Designing an antibody Fv against the toxin HicA

This site on the toxin HicA from Thermodesulfobacteriota poses a problem of mixed chemistry. Leucine and valine side chains lie near charged groups, a proline-containing loop and a polar C-terminus. A binder has to cover the greasy parts while giving buried polar groups something to replace the water they lose.

Target sequence: MTTYDKRLERIKRNPKDVKFTDLVSILLHYGFVEVRSKGSHRIFKHPSWNGILTLQEIRGKAKPYQVRQAIKAIEEVKHENE

Starting Fv: VH: QVQLVQSGAEVKKPGSSVKVSCKASGYTFTKGYIHWVRQAPGQGLEWIGYIRPRNDNTEYNQKFKDKATITADESTNTAYMELSSLRSEDTAVYYCARWVYNPAYWGQGTLVTVSS VL: DIQMTQSPSTLSASVGDRVTITCSASSSDWAVHWYQQKPGKAPKLLIYTNSFLASGVPARFSGSGSGTEFTLTISSLQPDDFATYYCHQRSHSSATFGQGTKVEVK

Co-folded model of the target and the binder:
């Protein structure tokens, strides 16, 4: 189990207080890439996943519902490759 | 441990065909994708295409669309790539690969030599 | 379709040198990965998703860049590092490698 697998499990247990930079680092580890931004929205894609993940940074944190969306996307990528 | 083991080297005549196998183990074969890549002598890496074994969905590099046919057999955990109408410029090492976020897994390569 | 241009094509270096290889991508939508390849062997992943070091890869290797410009750096070249290096990018429907950079002894 990698450091990022442990981080993923931590944010799954508590999505309400997640630093935005931590969420981004986890996403990048699992192969997501930040493409272009639309205003304050930062957009992430993955070559093995047909969705688009949109996140906002609010005072250094990610919104809990967007953390849950990110977790779901990561789990779909993992399920497709593990 | 994830492993991709490819079939042995082939020597073929121009105009014939060849089918290279890639047997996967150490993971659930229907998950992810199997990619095929070639490397001609002294040349770089060229992507040929992929297959998703879960549903046999394929994508091909336009250059190889009429040359290569990629298939998978879920019952044997084996992907295949068939090359048709072989020419001398098809002489290359052919790799299968499974690319995940980390790590990447490659077969050992299969040398296909096309000569008269 | 995605395209990648890698430079230089060949690089002569000595042990201990700092080596820098660059890669330009035609699309900013996808991550860049770096591979090392030695003659007769399959490519080995060094850097994934622009800047993450792959398992078991020495810390002298690093990746940087974003958008369309990416760099692989070897901070102090070792004898084991004479090899050919490729950048790689893939999308939902295609994949592309750079042309390769051969790092050879000076």
């Amino acid at each position: 189990m990698t450091t990022y697998d442990k981080r993923l499990e931590r944010i799954k247990r508590n999505p309400k207080d997640v630093k935005f930079t931590d969420l981004v680092s986890i996403l990048l580890h699992y192969g997501f890439v930040e493409v272009r931004s639309k205003g304050s929205h930062r957009i992430f894609k993955h070559p093995s996943w047909n969705g688009i993940l949109t996140l906002q940074e609010i005072r250094g944190k990610a919104k809990p519902y967007q953390v849950r969306q990110a977790i779901k996307a990561i789990e779909e990528v993992k399920h497709e490759n593990e | 441990q994830v492993q991709l083991v490819q079939s042995g080297a082939e020597v073929k005549k121009p105009g014939s065909s060849v089918k290279v196998s890639c047997k996967a183990s150490g993971y659930t074969f229907t998950k992810g994708y199997i990619h095929w890549v070639r490397q001609a002598p002294g040349q770089g890496l060229e992507w040929i295409g992929y297959i998703r074994p879960r549903n046999d969905n394929t994508e091909y590099n336009q250059k190889f669309k009429d040359k290569a046919t990629i298939t998978a057999d879920e019952s044997t955990n084996t992907a295949y790539m068939e090359l048709s109408s072989l020419r001398s410029e098809d002489t290359a090492v052919y790799y299968c690969a499974r690319w995940v976020y980390n790590p990447a897994y490659w077969g050992q390569g299969t040398l296909v030599t096309v000569s008269s | 379709d995605i395209q990648m241009t890698q430079s230089p094509s060949t690089l002569s270096a000595s042990v201990g040198d700092r080596v820098t290889i660059t890669c330009s991508a035609s699309s900013s939508d996808w991550a860049v990965h770096w591979y090392q390849q030695k003659p007769g062997k399959a490519p080995k992943l060094l850097i994934y998703t622009n800047s993450f070091l792959a398992s078991g890869v020495p810390a002298r290797f690093s990746g940087s860049g974003s958008g369309t410009e990416f760099t692989l750096t070897i901070s102090s070249l070792q004898p084991d590092d004479f090899a050919t290096y490729y950048c790689h990018q893939r999308s939902h429907s295609s994949a592309t490698f750079g042309q390769g950079t051969k790092v050879e002894v000076k």

All structures and binding effects here come from computation rather than measurement. Numbering runs sequentially along each chain, not by an antibody scheme. Residues marked VH or VL belong to the binder, and unmarked residues belong to the target. Each candidate is made from, and compared with, the parent sequence, meaning the best design so far.

Honestly, the first candidate, VL H92L, looks like a probable step backward in predicted binding. VL His92, in CDR-L3, rests against Pro47 and hydrogen-bonds to the Trp49 backbone. Leucine cannot make that bond, which may be the cost, though the mutant's position on the target is uncertain.

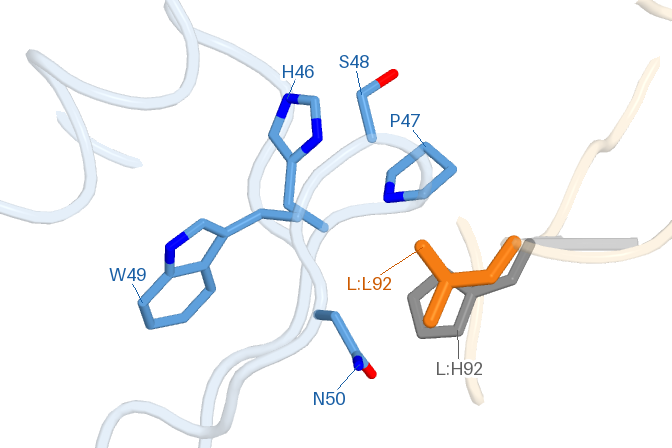
VL H92L beside the target's His46 to Asn50, with the old side chain gray, the new one orange and target residues blue. Dashes in these pictures mark polar contacts in a single prediction; the description keeps to bonds found in a majority of the models.

For VL D29V versus the parent sequence, the predicted advantage goes to the parent. VL Asp29, in CDR-L1, touches Val35 and forms a salt bridge with Lys45. The mutant cannot be placed reliably, but a neutral valine would leave that lysine without its partner.

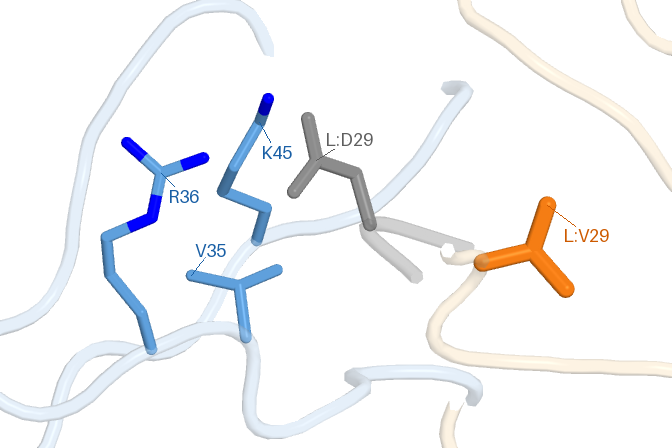
VL D29V, laid onto the parent's pose, with Val35, Arg36 and Lys45.

When VH R52K + VL S91Y is introduced, the modelled complex is weaker. VH Arg52, in CDR-H2, pairs with Glu80, while VL Ser91, in CDR-L3, only grazes Pro47. Lysine keeps the charge but lacks arginine's broad hydrogen-bonding tip, and tyrosine adds bulk. No clear binding arrangement emerges, and either mutation could be responsible.

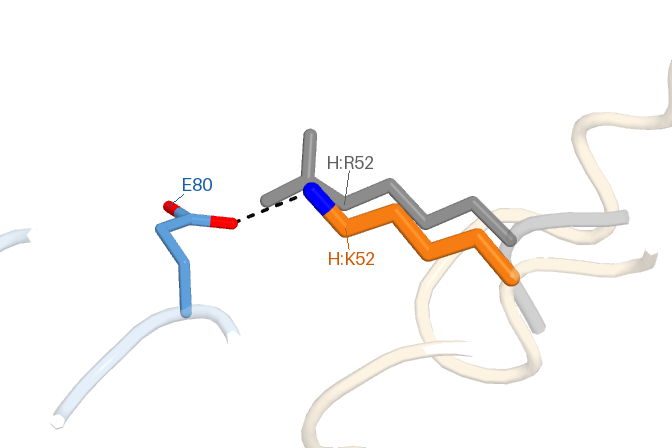
VH R52K with Glu80.

The VL A31G + H92R variant is predicted to outperform the parent sequence. In CDR-L1, VL Ala31 leans on Val33, which glycine hardly reaches. VL Arg92 keeps the histidine's Pro47 contact and Trp49 bond, adds hydrogen bonds to the His46 and Gly51 backbones, and lies against Asn50. VL Arg90 also gains a bond to Ser48. A long hydrogen-bond donor plausibly suits this loop's carbonyls, although the mutations are not tested separately. Both join the parent sequence.

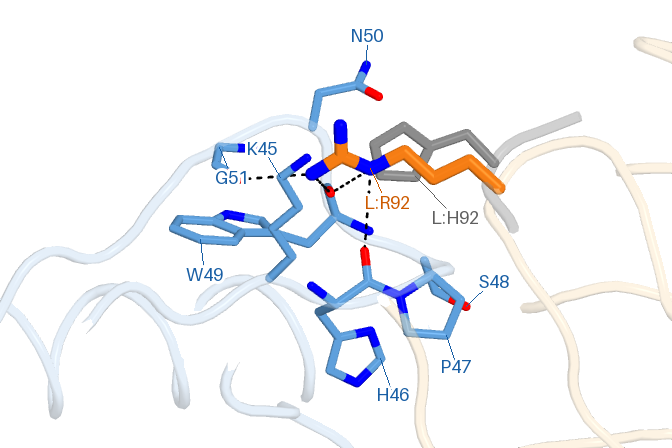
VL H92R with the stretch from Lys45 to Gly51.

Honestly, VL Y48W looks like a step backward for computed binding. The framework residue VL Tyr48 both presses against His29 and hydrogen-bonds to it. Tryptophan is larger and lacks the hydroxyl, so it may fit this helix less well, though the mutant's geometry is unresolved.

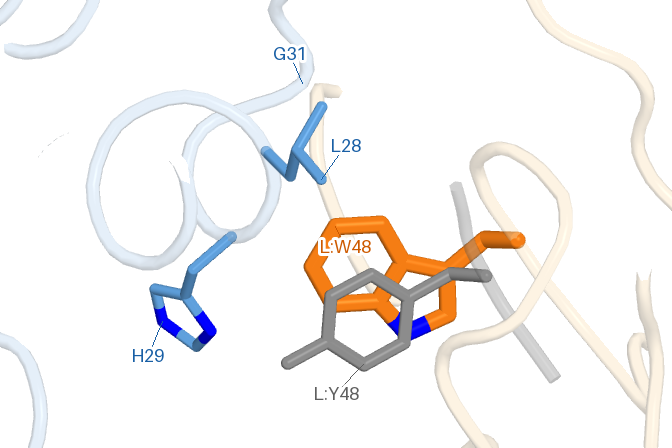
VL Y48W with Leu28, His29 and Gly31.

Between VL S91I and the parent sequence, the prediction favors the parent by a wide margin. The serine's faint contact with Pro47 hardly explains this, and the mutant has no dependable pose. Since the earlier tyrosine candidate also loses, larger side chains may disturb CDR-L3.

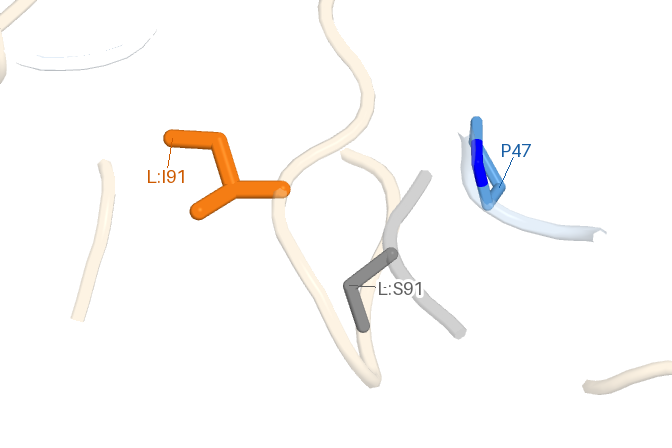
VL S91I with Pro47.

With VH N102S + VL S28H, the complex is expected to be weaker. VH Asn102, in CDR-H3, just brushes His29, and VL Ser28, in CDR-L1, skims Glu34, Val35 and Arg36. These marginal contacts and an uncertain mutant structure leave the loss unexplained.

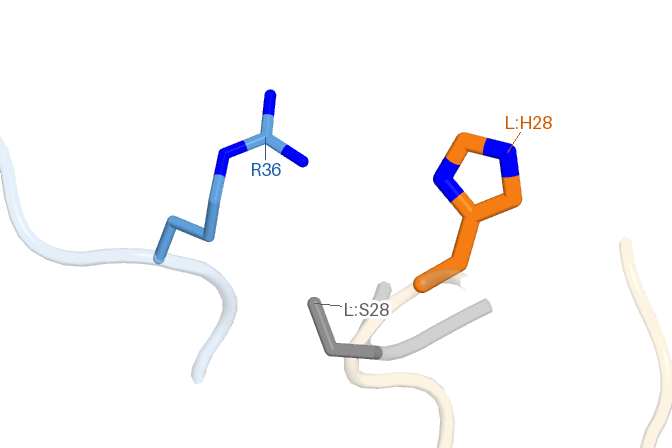
VL S28H, laid onto the parent's pose, with Arg36.

The VH R52S variant's predicted binding underperforms the parent sequence. Its placement is doubtful, but short, neutral serine cannot reproduce the salt bridge to Glu80. Together with the lysine candidate, this suggests that arginine's charge, and perhaps its shape, matter here.

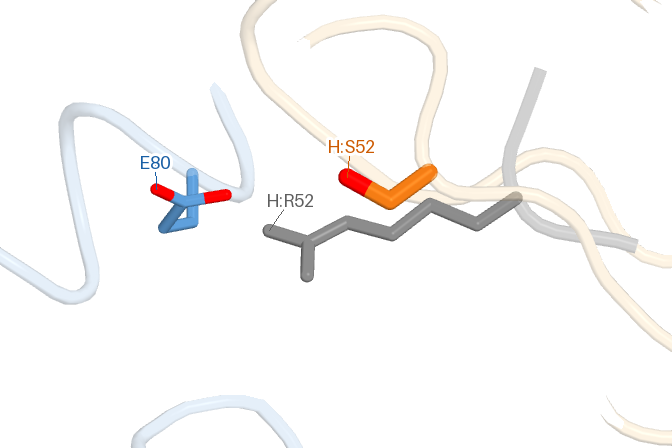
VH R52S with Glu80.

Honestly, VL T49L looks like a large step backward in the predictions. VL Thr49, in CDR-L2, sits against Leu28 and, in the starting model, hydrogen-bonds to its backbone. Leucine brings more bulk and no hydroxyl, either of which might explain why the mutant finds no convincing fit.

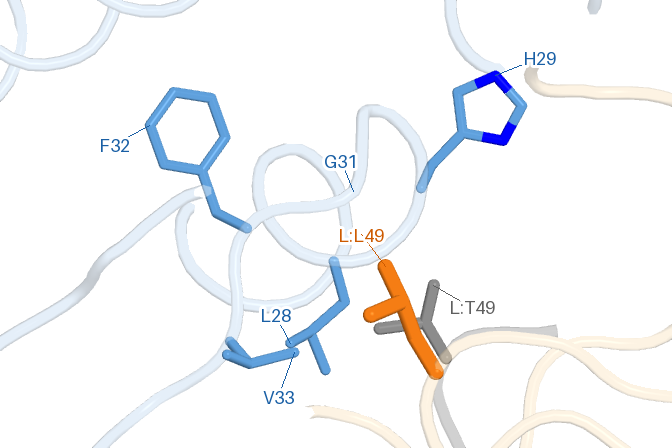
VL T49L, laid onto the parent's pose, with Leu28, His29, Gly31, Phe32 and Val33.

For VL W30L against the parent sequence, the computed advantage lies heavily with the parent. VL Trp30, in CDR-L1, spreads across Lys45, His46 and Pro47. Flat rings pack well on proline and on lysine's carbon chain, and leucine probably covers too little. The mutant's own contacts are uncertain.

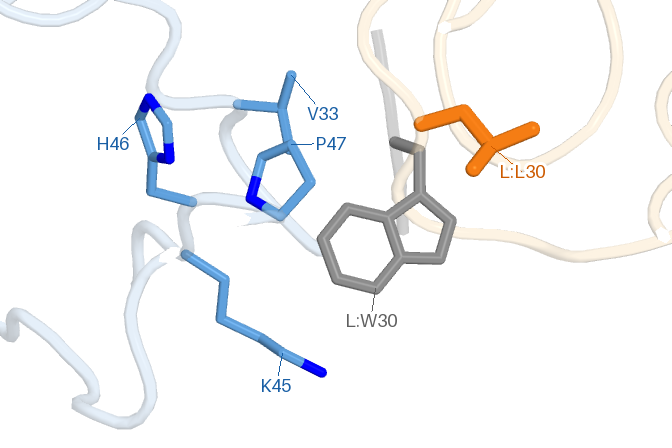
VL W30L with Val33, Lys45, His46 and Pro47.

When VL W30Y is introduced, the predicted complex is much weaker, again without a settled pose. Tyrosine keeps an aromatic ring, so that property alone seems insufficient. The Lys45 to Pro47 surface apparently favors tryptophan's larger face.

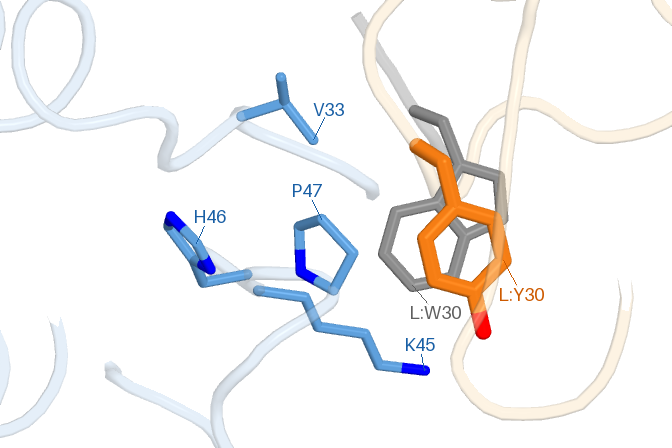
VL W30Y with Val33, Lys45, His46 and Pro47.

In modelled binding, VL R92Y falls far short of the parent sequence. No trustworthy structure results, but a rigid ring with a single hydroxyl is unlikely to replace arginine's bonds to the His46, Trp49 and Gly51 backbones. As with leucine, filling the space does not seem to be enough.

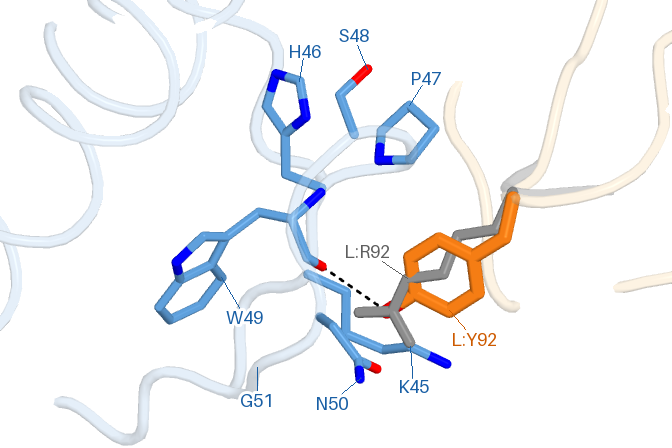
VL R92Y with the stretch from Lys45 to Gly51.

Honestly, VH K31R + VL R90Y looks like a setback for predicted binding. VH Lys31, in CDR-H1, runs along His79 to Glu82 and bonds to the His79 and Glu82 backbones, whereas arginine retains only the Glu82 interactions. In CDR-L3, VL Tyr90 keeps the Pro47 contact but loses the Ser48 bond. VH Tyr101 picks up Asn81, but VL Tyr48 stops packing against His29, and VL Arg92 releases His46 and Gly51. With losses on both chains, neither mutation can be singled out.

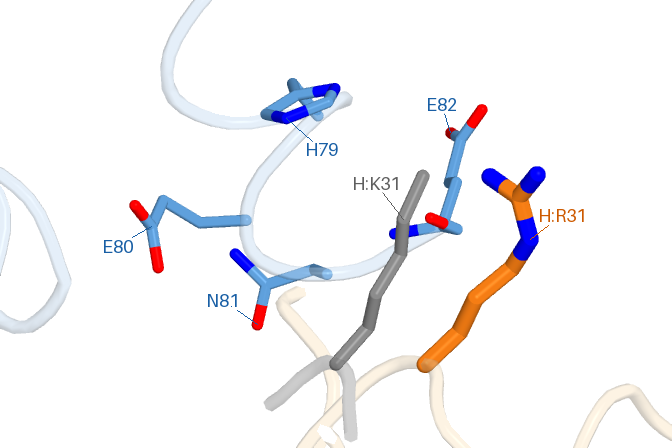
VH K31R with His79, Glu80, Asn81 and Glu82.

For VL N50Y versus the parent sequence, a large predicted advantage goes to the variant. VL Asn50, in CDR-L2, has no lasting contact with the target, while tyrosine reaches Leu28 and Val33. Covering these hydrophobic side chains likely outweighs the contact VL Trp30 loses with His46. The mutation is carried forward.

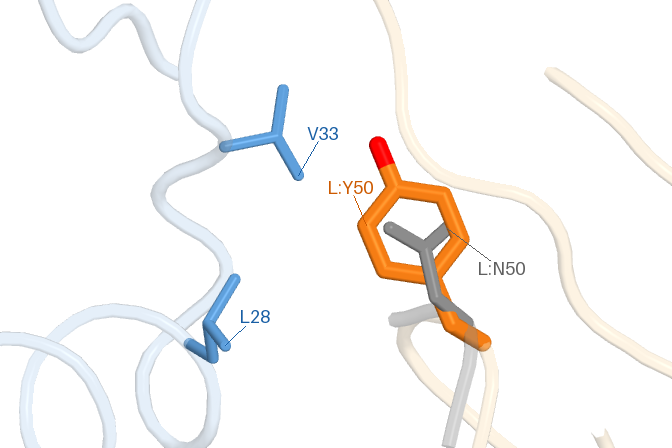
VL N50Y with Leu28 and Val33.

When VH P103V is introduced, the computed complex is tighter. Neither residue at this CDR-H3 position steadily touches the target. The neighboring VH Asn102 now settles against His29, while VH Val100 loses Asn81 and VH Lys31 loses its Glu82 backbone bond. This trade does not clearly explain the gain, though removing proline's constraint may let the loop adjust. The parent sequence takes on this mutation too.

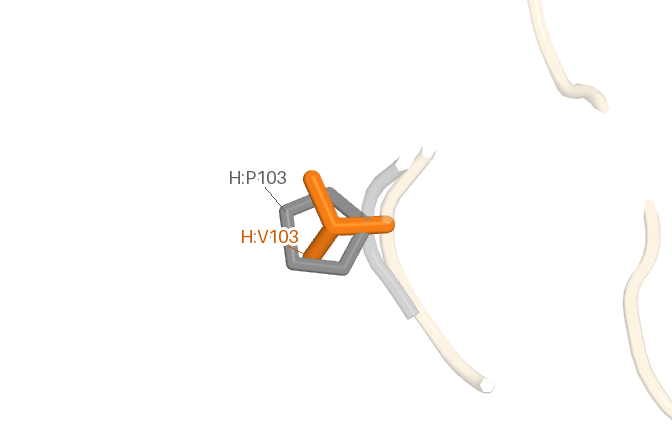
VH P103V, with no target residue close enough to draw.

The VL Y48R + T49V variant is predicted to underperform the parent sequence badly. VL Arg48 trades tyrosine's hold on His29 for a bond to the Leu28 backbone. VL Val49, lacking threonine's hydroxyl, gives up Leu28 and its backbone bond for contact with Val33. Elsewhere, VH Asn102 loses His29, VL Tyr50 loses Val33 and VL Arg90 loses Ser48. A new salt bridge from VH Arg54 to Glu80 and a VH Tyr101 contact with Asn81 apparently cannot compensate. The blame cannot be divided, but each position has already fared poorly when mutated alone.

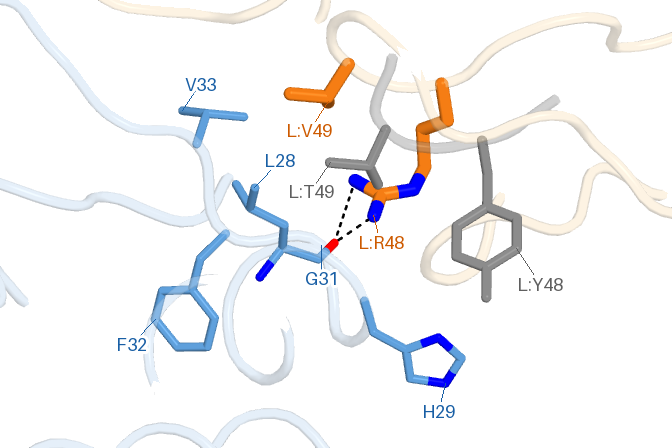
VL Y48R + T49V with Leu28, His29, Gly31, Phe32 and Val33.

Honestly, VH G32T + VL R92Q looks like a step backward in expected binding. In CDR-H1, VH Thr32 keeps glycine's backbone bond to Glu80 and adds packing and a hydrogen bond with Asn81. The shorter VL Gln92 retains His46, Pro47 and Trp49 but loses Asn50 and Gly51. VH Arg54 gains a salt bridge to Glu80, while VL Asp29 loses its bridge to Lys45, VH Lys31 leaves Asn81 and VH Tyr101 no longer packs against Glu82. The looser hold on the loop may contribute, but the mutations' effects cannot be separated.

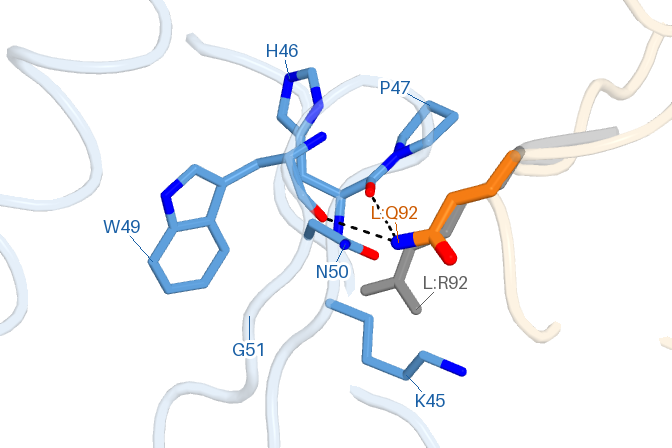
VL R92Q with Lys45, His46, Pro47, Trp49, Asn50 and Gly51.

The best design overall carries VH P103V and VL A31G + N50Y + H92R. Its interface is modelled with confidence, and its predicted binding is far better than that of the starting Fv.

Final Fv: VH: QVQLVQSGAEVKKPGSSVKVSCKASGYTFTKGYIHWVRQAPGQGLEWIGYIRPRNDNTEYNQKFKDKATITADESTNTAYMELSSLRSEDTAVYYCARWVYNVAYWGQGTLVTVSS VL: DIQMTQSPSTLSASVGDRVTITCSASSSDWGVHWYQQKPGKAPKLLIYTYSFLASGVPARFSGSGSGTEFTLTISSLQPDDFATYYCHQRSRSSATFGQGTKVEVK

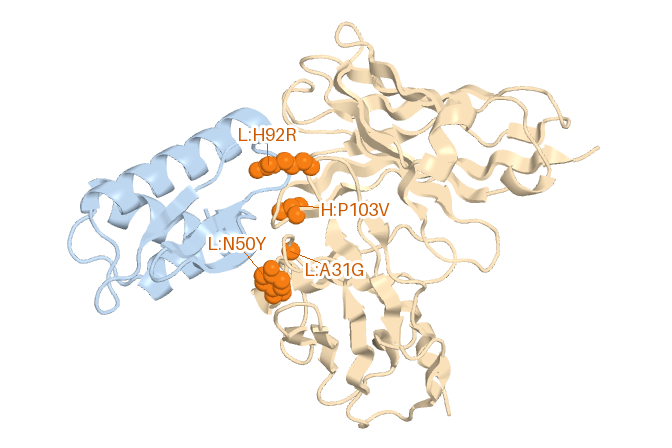
The final complex, with the target pale blue, the binder pale orange and side chains that differ from the start as orange spheres.

Around Leu28, His29 and Val33, the predictions favor aromatic cover combined with well-placed hydroxyls: VL Tyr48 on His29, the small VL Thr49 at the Leu28 backbone, and VL Tyr50 across Leu28 and Val33. VL Phe52, never varied, extends this cover to Tyr4. Along Lys45 to Gly51, they favor an acid at VL 29, tryptophan at VL 30 and arginine at VL 92 to bond with the loop backbone. At the C-terminus, they favor VH Arg52 opposite Glu80, supported in the model by VH Lys31, Gly32, Arg98 and Tyr101. Just outside the interface, valine is preferred to proline at VH 103.

The same predictions argue against removing either salt bridge, shrinking VL Trp30, enlarging VL Ser91 or replacing hydrogen-bonding side chains with purely greasy ones. Added hydrophobic surface is favored where a previously idle position can reach a hydrophobic patch and leave the polar pairings intact.